Interviewer: The target is a DUF4327 domain-containing protein from Cyanobacterium aponinum: MPRKQVIHPMVKLQQKVSSLVNSQIISPDDSIGKIALLFGSDWAFLKSELISFGFSMQDPVRDLLVVQKWDD

The starting nanobody, numbered sequentially along its chain, is: QVQLVETGGGLVQPGGSLRLSCAASGFTFSKSNMGWARQVPGKGLEWVSYINDGGGTLYQDSVKGRFTISRDNAKSTVYLQMNSLKPEDTAVYYCATNRWYAYSGDEYDSWGQGTQVTVSS

The two are predicted to dock like this:
């Protein structure tokens, strides 16, 4: 029996953000900081996680979406 | 456990208005992000609007200026006021809740049963 694979939290974030881009709620050209409106009070933690992976809040959303491999 | 019940759909002429309501129970509503998605028959779901636990809002480009999402934490209810409706707004509208658990990275999506909005002359 194949075991269920645990999905990395950043992959889950990518999938959520991608669905919002596909729905035209956000643009790939928007800054990563704009996704703060999605997470409300959870944003401070997510921001620190994104910074730990090397993102700036001014980076475009597409930079988040193109990451193929997370080292955590 | 989590329940989301959408009401307020119906048949309306182009240019008309509808107000959708979503009554929520089974979770801490005031700490949850809420949204509306829609599904046109034969097409996938698309997000329409989003409201975070602090009241910040986002809208799909095609509905900006026409739709307004709001919440009433005392009533555990989220609303979508839809004005200037167009035939392309015809869809089943779903209320959704989303909570990102920063500790675990988990998020929980729950969806209602949907309410039909039909915009037709």
């Amino acid at each position: 029996m194949p075991r269920k694979q645990v999905i990395h939290p950043m992959v889950k974030l990518q999938q959520k953000v991608s669905s919002l881009v596909n729905s035209q709620i956000i643009s790939p050209d928007d800054s990563i900081g704009k996704i703060a409106l999605l997470f409300g009070s959870d944003w401070a933690f997510l921001k620190s996680e994104l910074i730990s992976f090397g993102f700036s809040m001014q980076d475009p959303v597409r930079d988040l979406l193109v990451v193929q491999k997370w080292d955590d | 456990q989590v329940q989301l019940v959408e009401t307020g759909g119906g048949l309306v002429q182009p240019g008309g208005s509808l107000r959708l309501s979503c009554a929520a129970s089974g979770f801490t509503f005031s700490k949850s992000n809420m949204g509306w998605a829609r599904q046109v028959p034969g097409k996938g779901l698309e997000w329409v609007s989003y409201i975070n636990d602090g009241g910040g809002t986002l809208y799909q480009d095609s509905v900006k200026g026409r739709f307004t999402i709001s919440r009433d934490n005392a009533k555990s209810t989220v609303y979508l006021q839809m004005n200037s409706l167009k035939p392309e707004d015809t869809a089943v509208y779903y209320c959704a809740t989303n909570r990102w658990y920063a500790y675990s990275g988990d998020e929980y999506d729950s969806w209602g049963q949907g309410t039909q909005v039909t915009v037709s002359s």

Designer: All structures and binding changes here are computed predictions, not laboratory measurements.

Interviewer: What happens with p.Asn33Asp in the nanobody's CDR1, plus p.Tyr50Trp, p.Asp53Glu and p.Leu58Met in CDR2?

Designer: The variant ranks worse. In the starting design, Asn33 hydrogen-bonds to the backbone of target Leu38, Tyr50 to target Lys16 and Asp53 to target Ser41, while Leu58 rests on target Ile25, Leu37 and Leu38. Larger or longer replacements may disturb that fit, but the variant has no reliable pose to inspect.

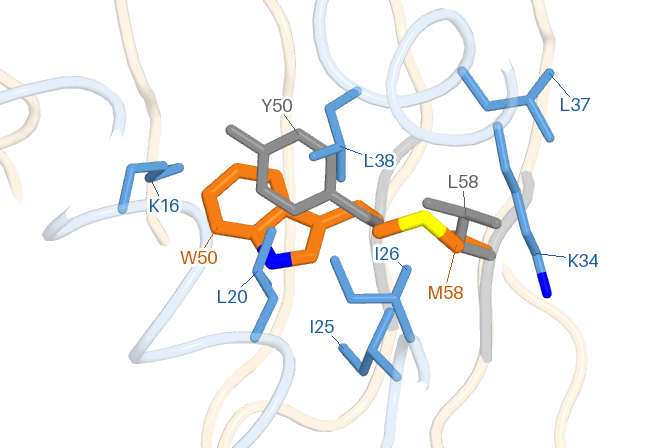
Substitutions p.Leu58Met and p.Tyr50Trp are overlaid on the earlier pose, with old side chains gray, new ones orange and target residues, including Lys16, Ile25 and Leu38, blue. Throughout, dashed lines are the polar contacts of just the one model drawn; the description keeps to bonds found in a majority of the models.

Interviewer: And p.Tyr50Ile, p.Asn52Leu, p.Gly56Glu and p.Leu58Ile, all in CDR2?

Designer: Predicted affinity falls. Isoleucine and leucine side chains cannot make the hydrogen bonds from Tyr50 to target Lys16 and from Asn52 to the backbone of target Leu37. That is a plausible cost, though the new placement is uncertain.

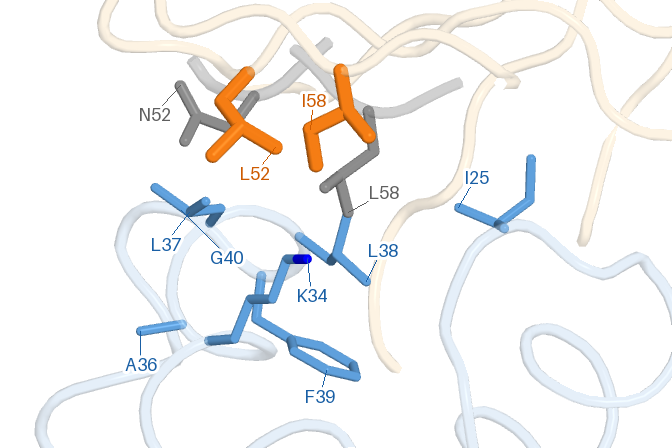
Substitutions p.Asn52Leu and p.Leu58Ile appear with target Ile25, Leu37, Leu38 and Gly40.

Interviewer: What about p.Asp53Ala and p.Leu58Ile, with p.Ser104Asp and p.Asp109Glu in CDR3?

Designer: They are predicted to impair binding. Alanine removes the carboxylate with which Asp53 engages both the backbone and side chain of target Ser41. Ser104 and Asp109 have little or no contact, so I suspect CDR2, without a dependable pose to confirm it. The starting design remains the parent sequence.

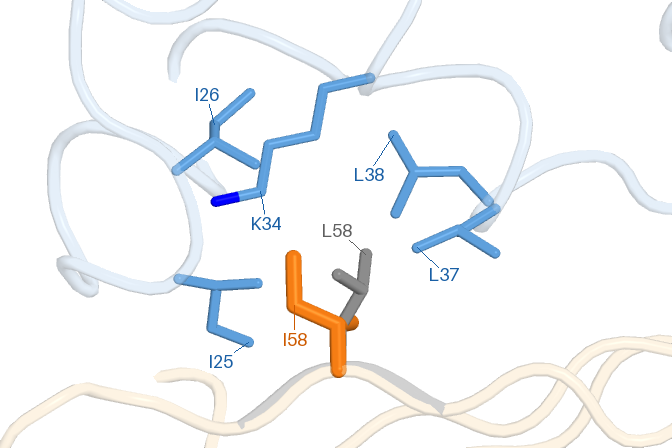
Substitution p.Leu58Ile is overlaid on the earlier pose near target Ile25, Leu37 and Leu38.

Interviewer: How do p.Thr57Ser, p.Gly105Pro and p.Glu107Lys fare?

Designer: The modelled interaction gets weaker, and docking becomes uncertain. Thr57 only grazes target Leu37, as Gly105 and Glu107 do target Lys12, so the contacts explain little. Proline might constrain CDR3, and the new lysine might repel Lys12.

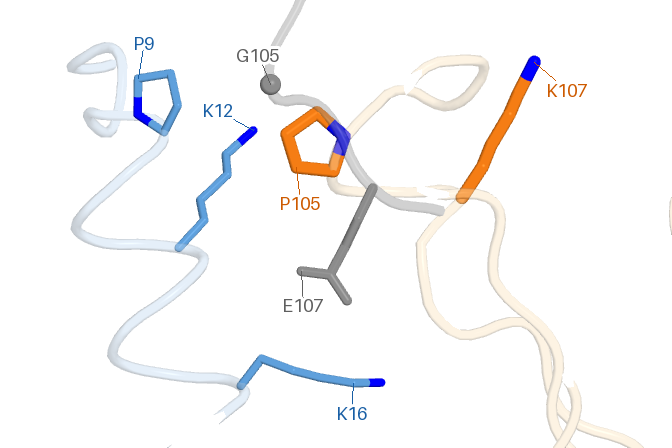
Substitutions p.Gly105Pro and p.Glu107Lys are overlaid on the earlier pose beside target Pro9, Lys12 and Lys16.

Interviewer: What does p.Asn98Ile do by itself in CDR3?

Designer: Predicted affinity rises sharply, and this becomes the parent sequence. Asn98 only brushes target Lys16, and Ile98 has no persistent target contact. Its neighbor Arg99, however, gains a backbone hydrogen bond to Lys16. Meanwhile, Asn33 loses its bond to target Leu38, and framework Gln60 stops packing against target Gln24. The benefit seems indirect: a branched, hydrophobic side chain may settle CDR3 into a better shape.

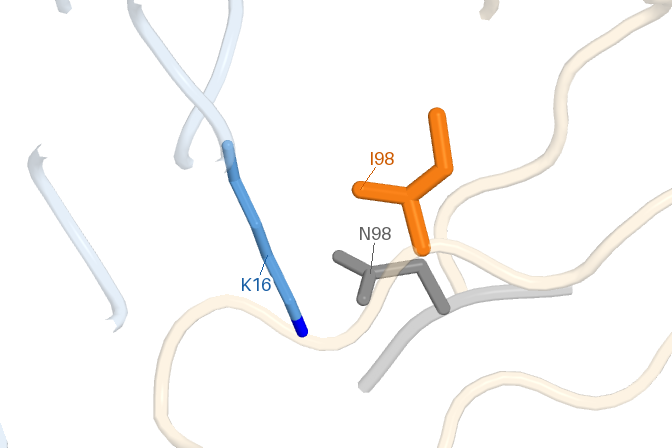
Substitution p.Asn98Ile is shown with target Lys16.

Interviewer: On that parent, what comes of p.Arg99Lys, p.Tyr103His, p.Gly105Ala and p.Asp109Pro?

Designer: The variant ranks far worse, with no trustworthy pose. In the parent, Asp109 forms a salt bridge with target Lys16, Tyr103 lies against target Pro9 and Phe45, and the backbones of Arg99 and Gly105 bond to target Lys16 and Lys12, respectively. Proline removes the bridging charge and histidine offers a smaller ring, so several supports may fail together.

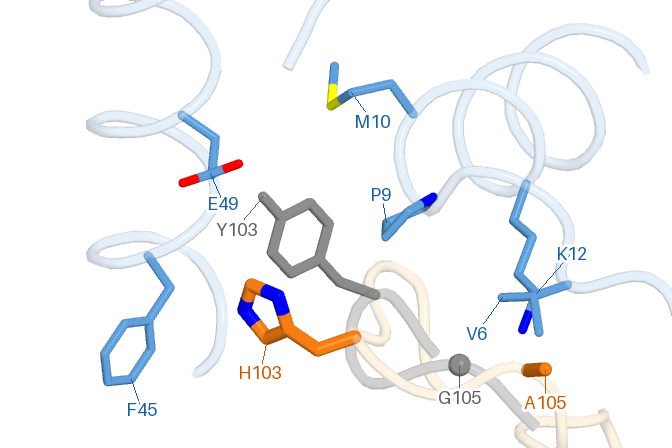
Substitutions p.Tyr103His and p.Gly105Ala appear with target Pro9, Lys12, Phe45 and Glu49.

Interviewer: And p.Asp53Asn, p.Leu58Phe, p.Trp100Tyr and p.Tyr101Lys?

Designer: The modelled interaction gets much weaker. The parent's Trp100 nestles among target Leu13, Lys16, Val17, Leu20, Leu38 and Phe39, and hydrogen-bonds to the Leu38 backbone. Tyrosine may fill that largely hydrophobic site less well, while Asn53 removes the charge beside target Ser41. With the pose unresolved, neither can be singled out.

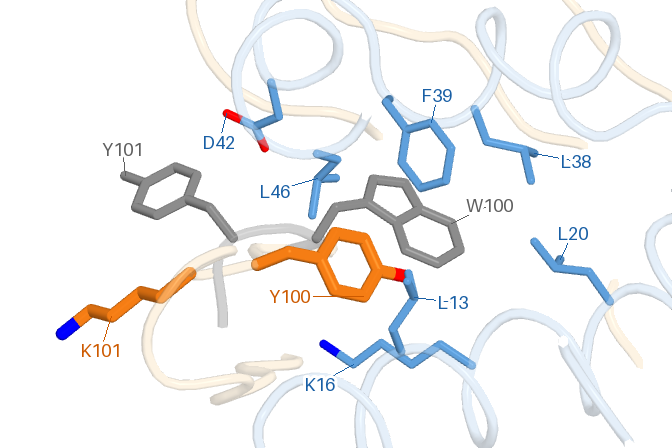
Substitutions p.Trp100Tyr and p.Tyr101Lys are overlaid on the earlier pose near target Leu13, Leu38, Phe39 and Asp42.

Interviewer: What about p.Asn33His, p.Leu58Asp and p.Tyr101Asp?

Designer: Predicted affinity falls steeply, and no clear arrangement emerges. Asp58 would put a charge where leucine covers the nonpolar target residues Ile25, Leu37 and Leu38. Asn33 and Tyr101 both lightly touch target Asp42, which could repel an aspartate at 101. The histidine's own effect cannot be separated here.

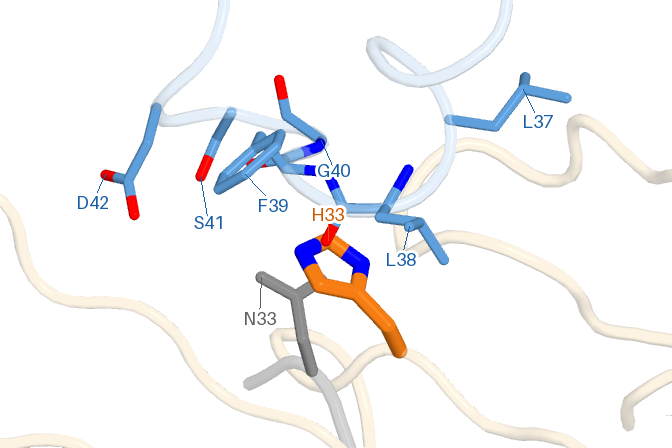
Substitution p.Asn33His is shown with target Leu38, Phe39 and Asp42.

Interviewer: How does the parent respond to p.Asn52Phe, p.Tyr103Leu and p.Asp106Tyr?

Designer: These are predicted to impair binding severely. Asn52 sits against target Gly40 and bonds to the target Leu37 backbone; phenylalanine is bulkier and cannot make that bond. Leu103 gives up the ring against target Pro9 and Phe45, whereas Asp106 has little contact to lose. The pose is unreliable, so the cause stays open.

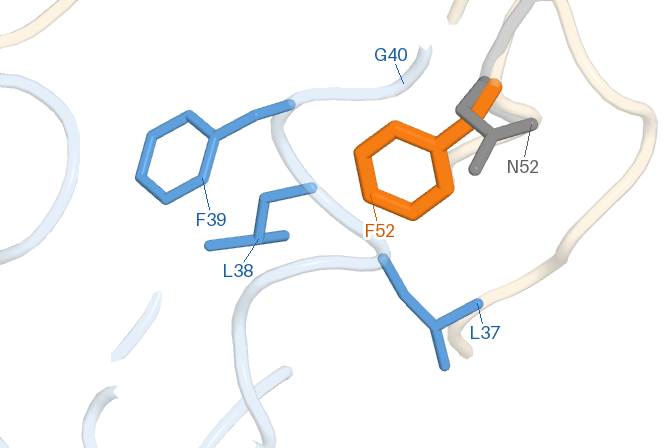
Substitution p.Asn52Phe is overlaid on the earlier pose beside target Leu37, Leu38, Phe39 and Gly40.

Interviewer: And p.Arg99Met, p.Ala102Lys and p.Asp109Asn?

Designer: This variant ranks much worse and lacks a convincing pose. Neutral Asn109 cannot keep the salt bridge to target Lys16, and Lys102 adds positive charge where alanine skims target Lys12. Arg99 bonds through its backbone, so methionine need not break that link directly. The parent still carries only p.Asn98Ile.

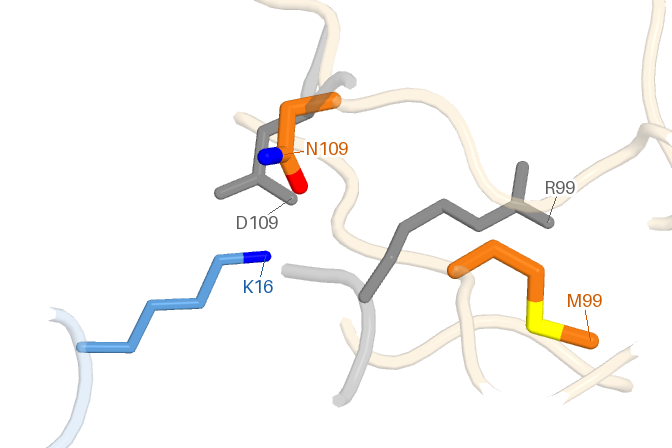
Substitutions p.Asp109Asn and p.Arg99Met are overlaid on the earlier pose near target Lys16.

Interviewer: What happens with p.Asn33His, p.Gly56Asp and p.Tyr101Asn?

Designer: The modelled interaction gets much stronger, and all three join the parent sequence. His33 hydrogen-bonds to target Asp42, which asparagine hardly reaches; a histidine ring can donate such a bond to a carboxylate. Asp56 packs against target Leu37, which glycine only grazes, and Asn101 exchanges tyrosine's faint contact with Asp42 for packing on target Phe45. Ala102 also gains contact with target Pro9, although framework Asp61 loses its backbone bond to target Gln24. The credit belongs to the set, and the earlier loss with His33 may reflect its companions.

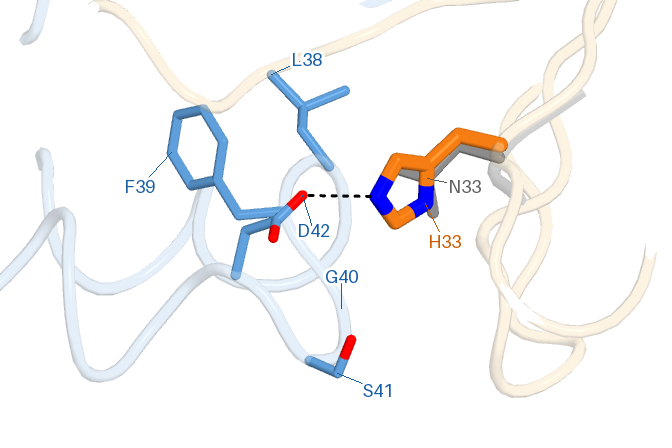
Substitution p.Asn33His appears with target Phe39, Gly40, Ser41 and Asp42.

Interviewer: From there, what do p.Asp53Gln, p.Asn101Met and p.Tyr103His do?

Designer: Predicted affinity drops heavily, leaving the placement in doubt. The parent's Tyr103 now packs against target Pro9, Phe45 and Glu49 and hydrogen-bonds to Glu49, which shorter histidine may not reach. Gln53 and Met101 lengthen side chains already in contact with target Ser41 and Phe45, respectively, possibly spoiling the spacing.

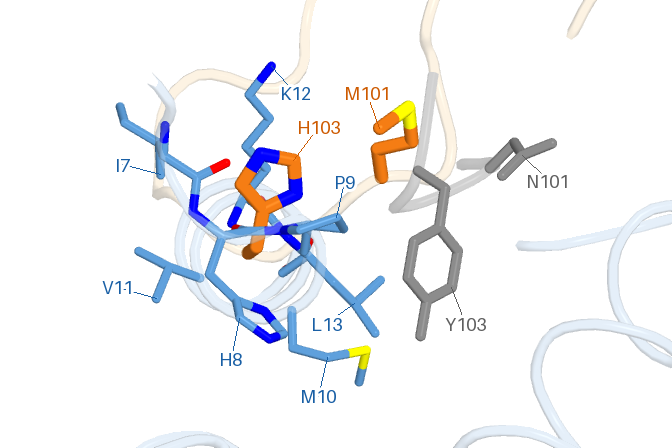
Substitutions p.Tyr103His and p.Asn101Met are overlaid on the earlier pose near target His8, Pro9 and Lys12.

Interviewer: What about p.His33Asn, p.Tyr50Arg, p.Leu58Ile and p.Trp100Leu?

Designer: The variant ranks far worse. Leucine is probably too small to replace Trp100 in its broad hydrophobic site. Reverting His33 risks the bond to target Asp42, and Arg50 replaces a tyrosine that now packs on target Leu38 and bonds to its backbone. These remain inferences, as no firm pose emerges.

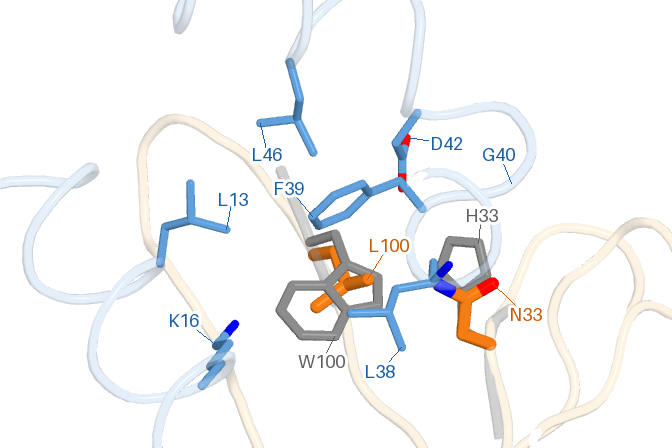
Substitutions p.Trp100Leu and p.His33Asn are overlaid on the earlier pose among target Leu13, Phe39, Asp42 and Leu46.

Interviewer: And p.Ser32Thr, p.Gly54Arg, p.Leu58Phe and p.Ala102Ser?

Designer: Together they are predicted to improve binding, and all four enter the parent sequence. Leu58 at this stage covers target Ile25 and Leu38; the larger phenylalanine also reaches Leu37, which suits that nonpolar patch. Arg54 adds packing on target Gly40, Ser102 keeps the contact with target Pro9, and position 32 still has no stable contact. Trp100 loses its packing and hydrogen bond with Leu38 but gains contact with target Asp42. Phe58 also appears in an earlier losing variant, so its value may depend on context.

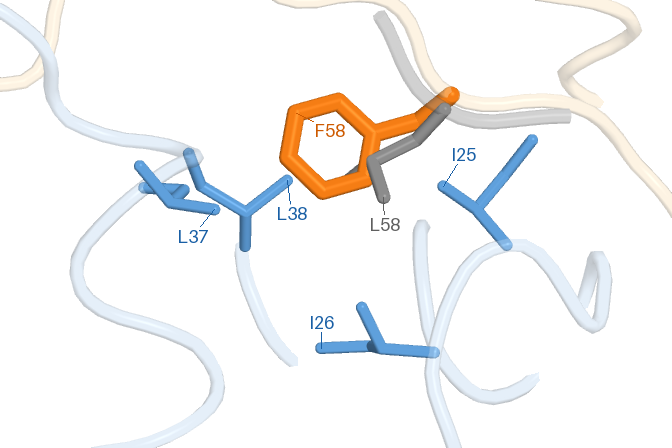
Substitution p.Leu58Phe is shown with target Ile25, Leu37 and Leu38.

Interviewer: How do p.Asp53Gln, p.Ser102Val and p.Asp109Gln compare with that parent?

Designer: The modelled interaction weakens greatly, with no settled pose. Glutamine removes the charge from both aspartates, ending the salt bridge with target Lys16 and perhaps disturbing the bonds to target Ser41. Branched Val102 might also crowd target Pro9, where alanine and serine fit.

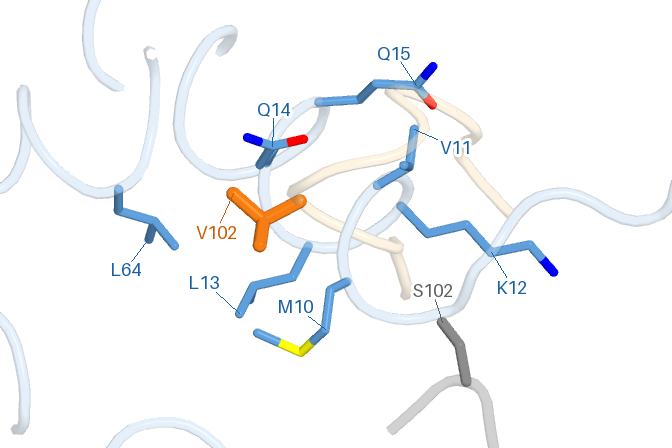
Substitution p.Ser102Val is overlaid on the earlier pose near target Met10, Lys12 and Leu13.

Interviewer: What comes of p.Asp56Leu, p.Trp100Arg, p.Tyr103His and p.Asp109Glu?

Designer: Predicted affinity falls a long way, and the pose is again doubtful. Arg100 would bring positive charge into a mostly hydrophobic site beside target Lys16, and His103 jeopardizes the bond to target Glu49. Glu109 keeps its charge but changes its reach, while Leu56 alters the contact with target Leu37.

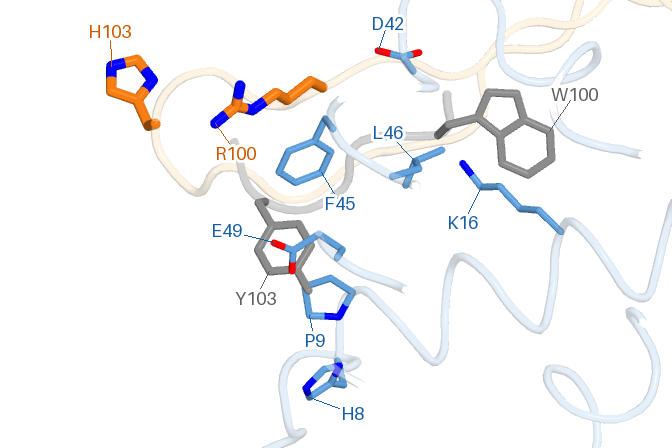
Substitutions p.Trp100Arg and p.Tyr103His are overlaid on the earlier pose near target Pro9, Lys16, Phe45 and Glu49.

Interviewer: Which design is best overall?

Designer: The one carrying p.Ser32Thr, p.Asn33His, p.Gly54Arg, p.Gly56Asp, p.Leu58Phe, p.Asn98Ile, p.Tyr101Asn and p.Ala102Ser. It ranks far better than the start, with a confidently predicted interface: QVQLVETGGGLVQPGGSLRLSCAASGFTFSKTHMGWARQVPGKGLEWVSYINDRGDTFYQDSVKGRFTISRDNAKSTVYLQMNSLKPEDTAVYYCATIRWNSYSGDEYDSWGQGTQVTVSS

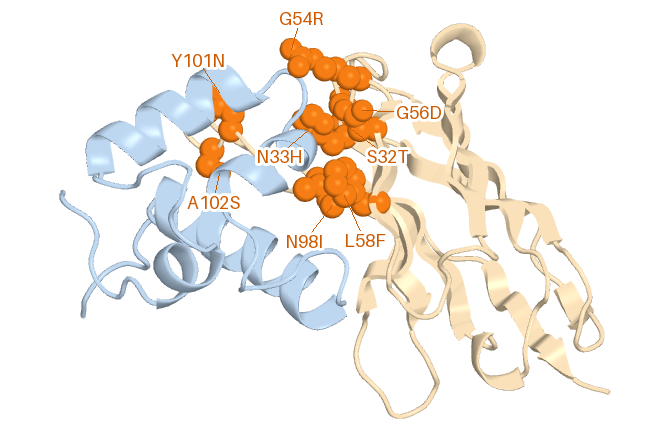
The final complex shows the target in pale blue and the binder in pale orange, with side chains that differ from the start as orange spheres.

Interviewer: What does this target want from a binder?

Designer: The predictions favor aromatic side chains on its nonpolar surfaces. Binder Trp100 occupies the site around target Leu13, Val17, Leu20, Phe39 and Leu46. Phe58 and Tyr50 cover the patch around target Leu38, framework Trp47 meets target Ser19, Leu20, Ser23 and Ile25, and Tyr103 spans target Pro9, Phe45 and Glu49.

Around these, they favor well-placed polar groups: His33 for target Asp42 and the Phe39 backbone, Asn52 for the Leu37 backbone, Asp53 for Ser41, and Asp109 and the Arg99 backbone for Lys16. Compact residues suit binder positions 101 and 102. Ile98, the only substitution assessed alone, appears to help through loop shape.

The predictions argue against shrinking Trp100 or Tyr103, putting charge at 58 or 100, and replacing Asn52, Asp53 or Asp109, though each of those warnings comes from substitutions made in combination.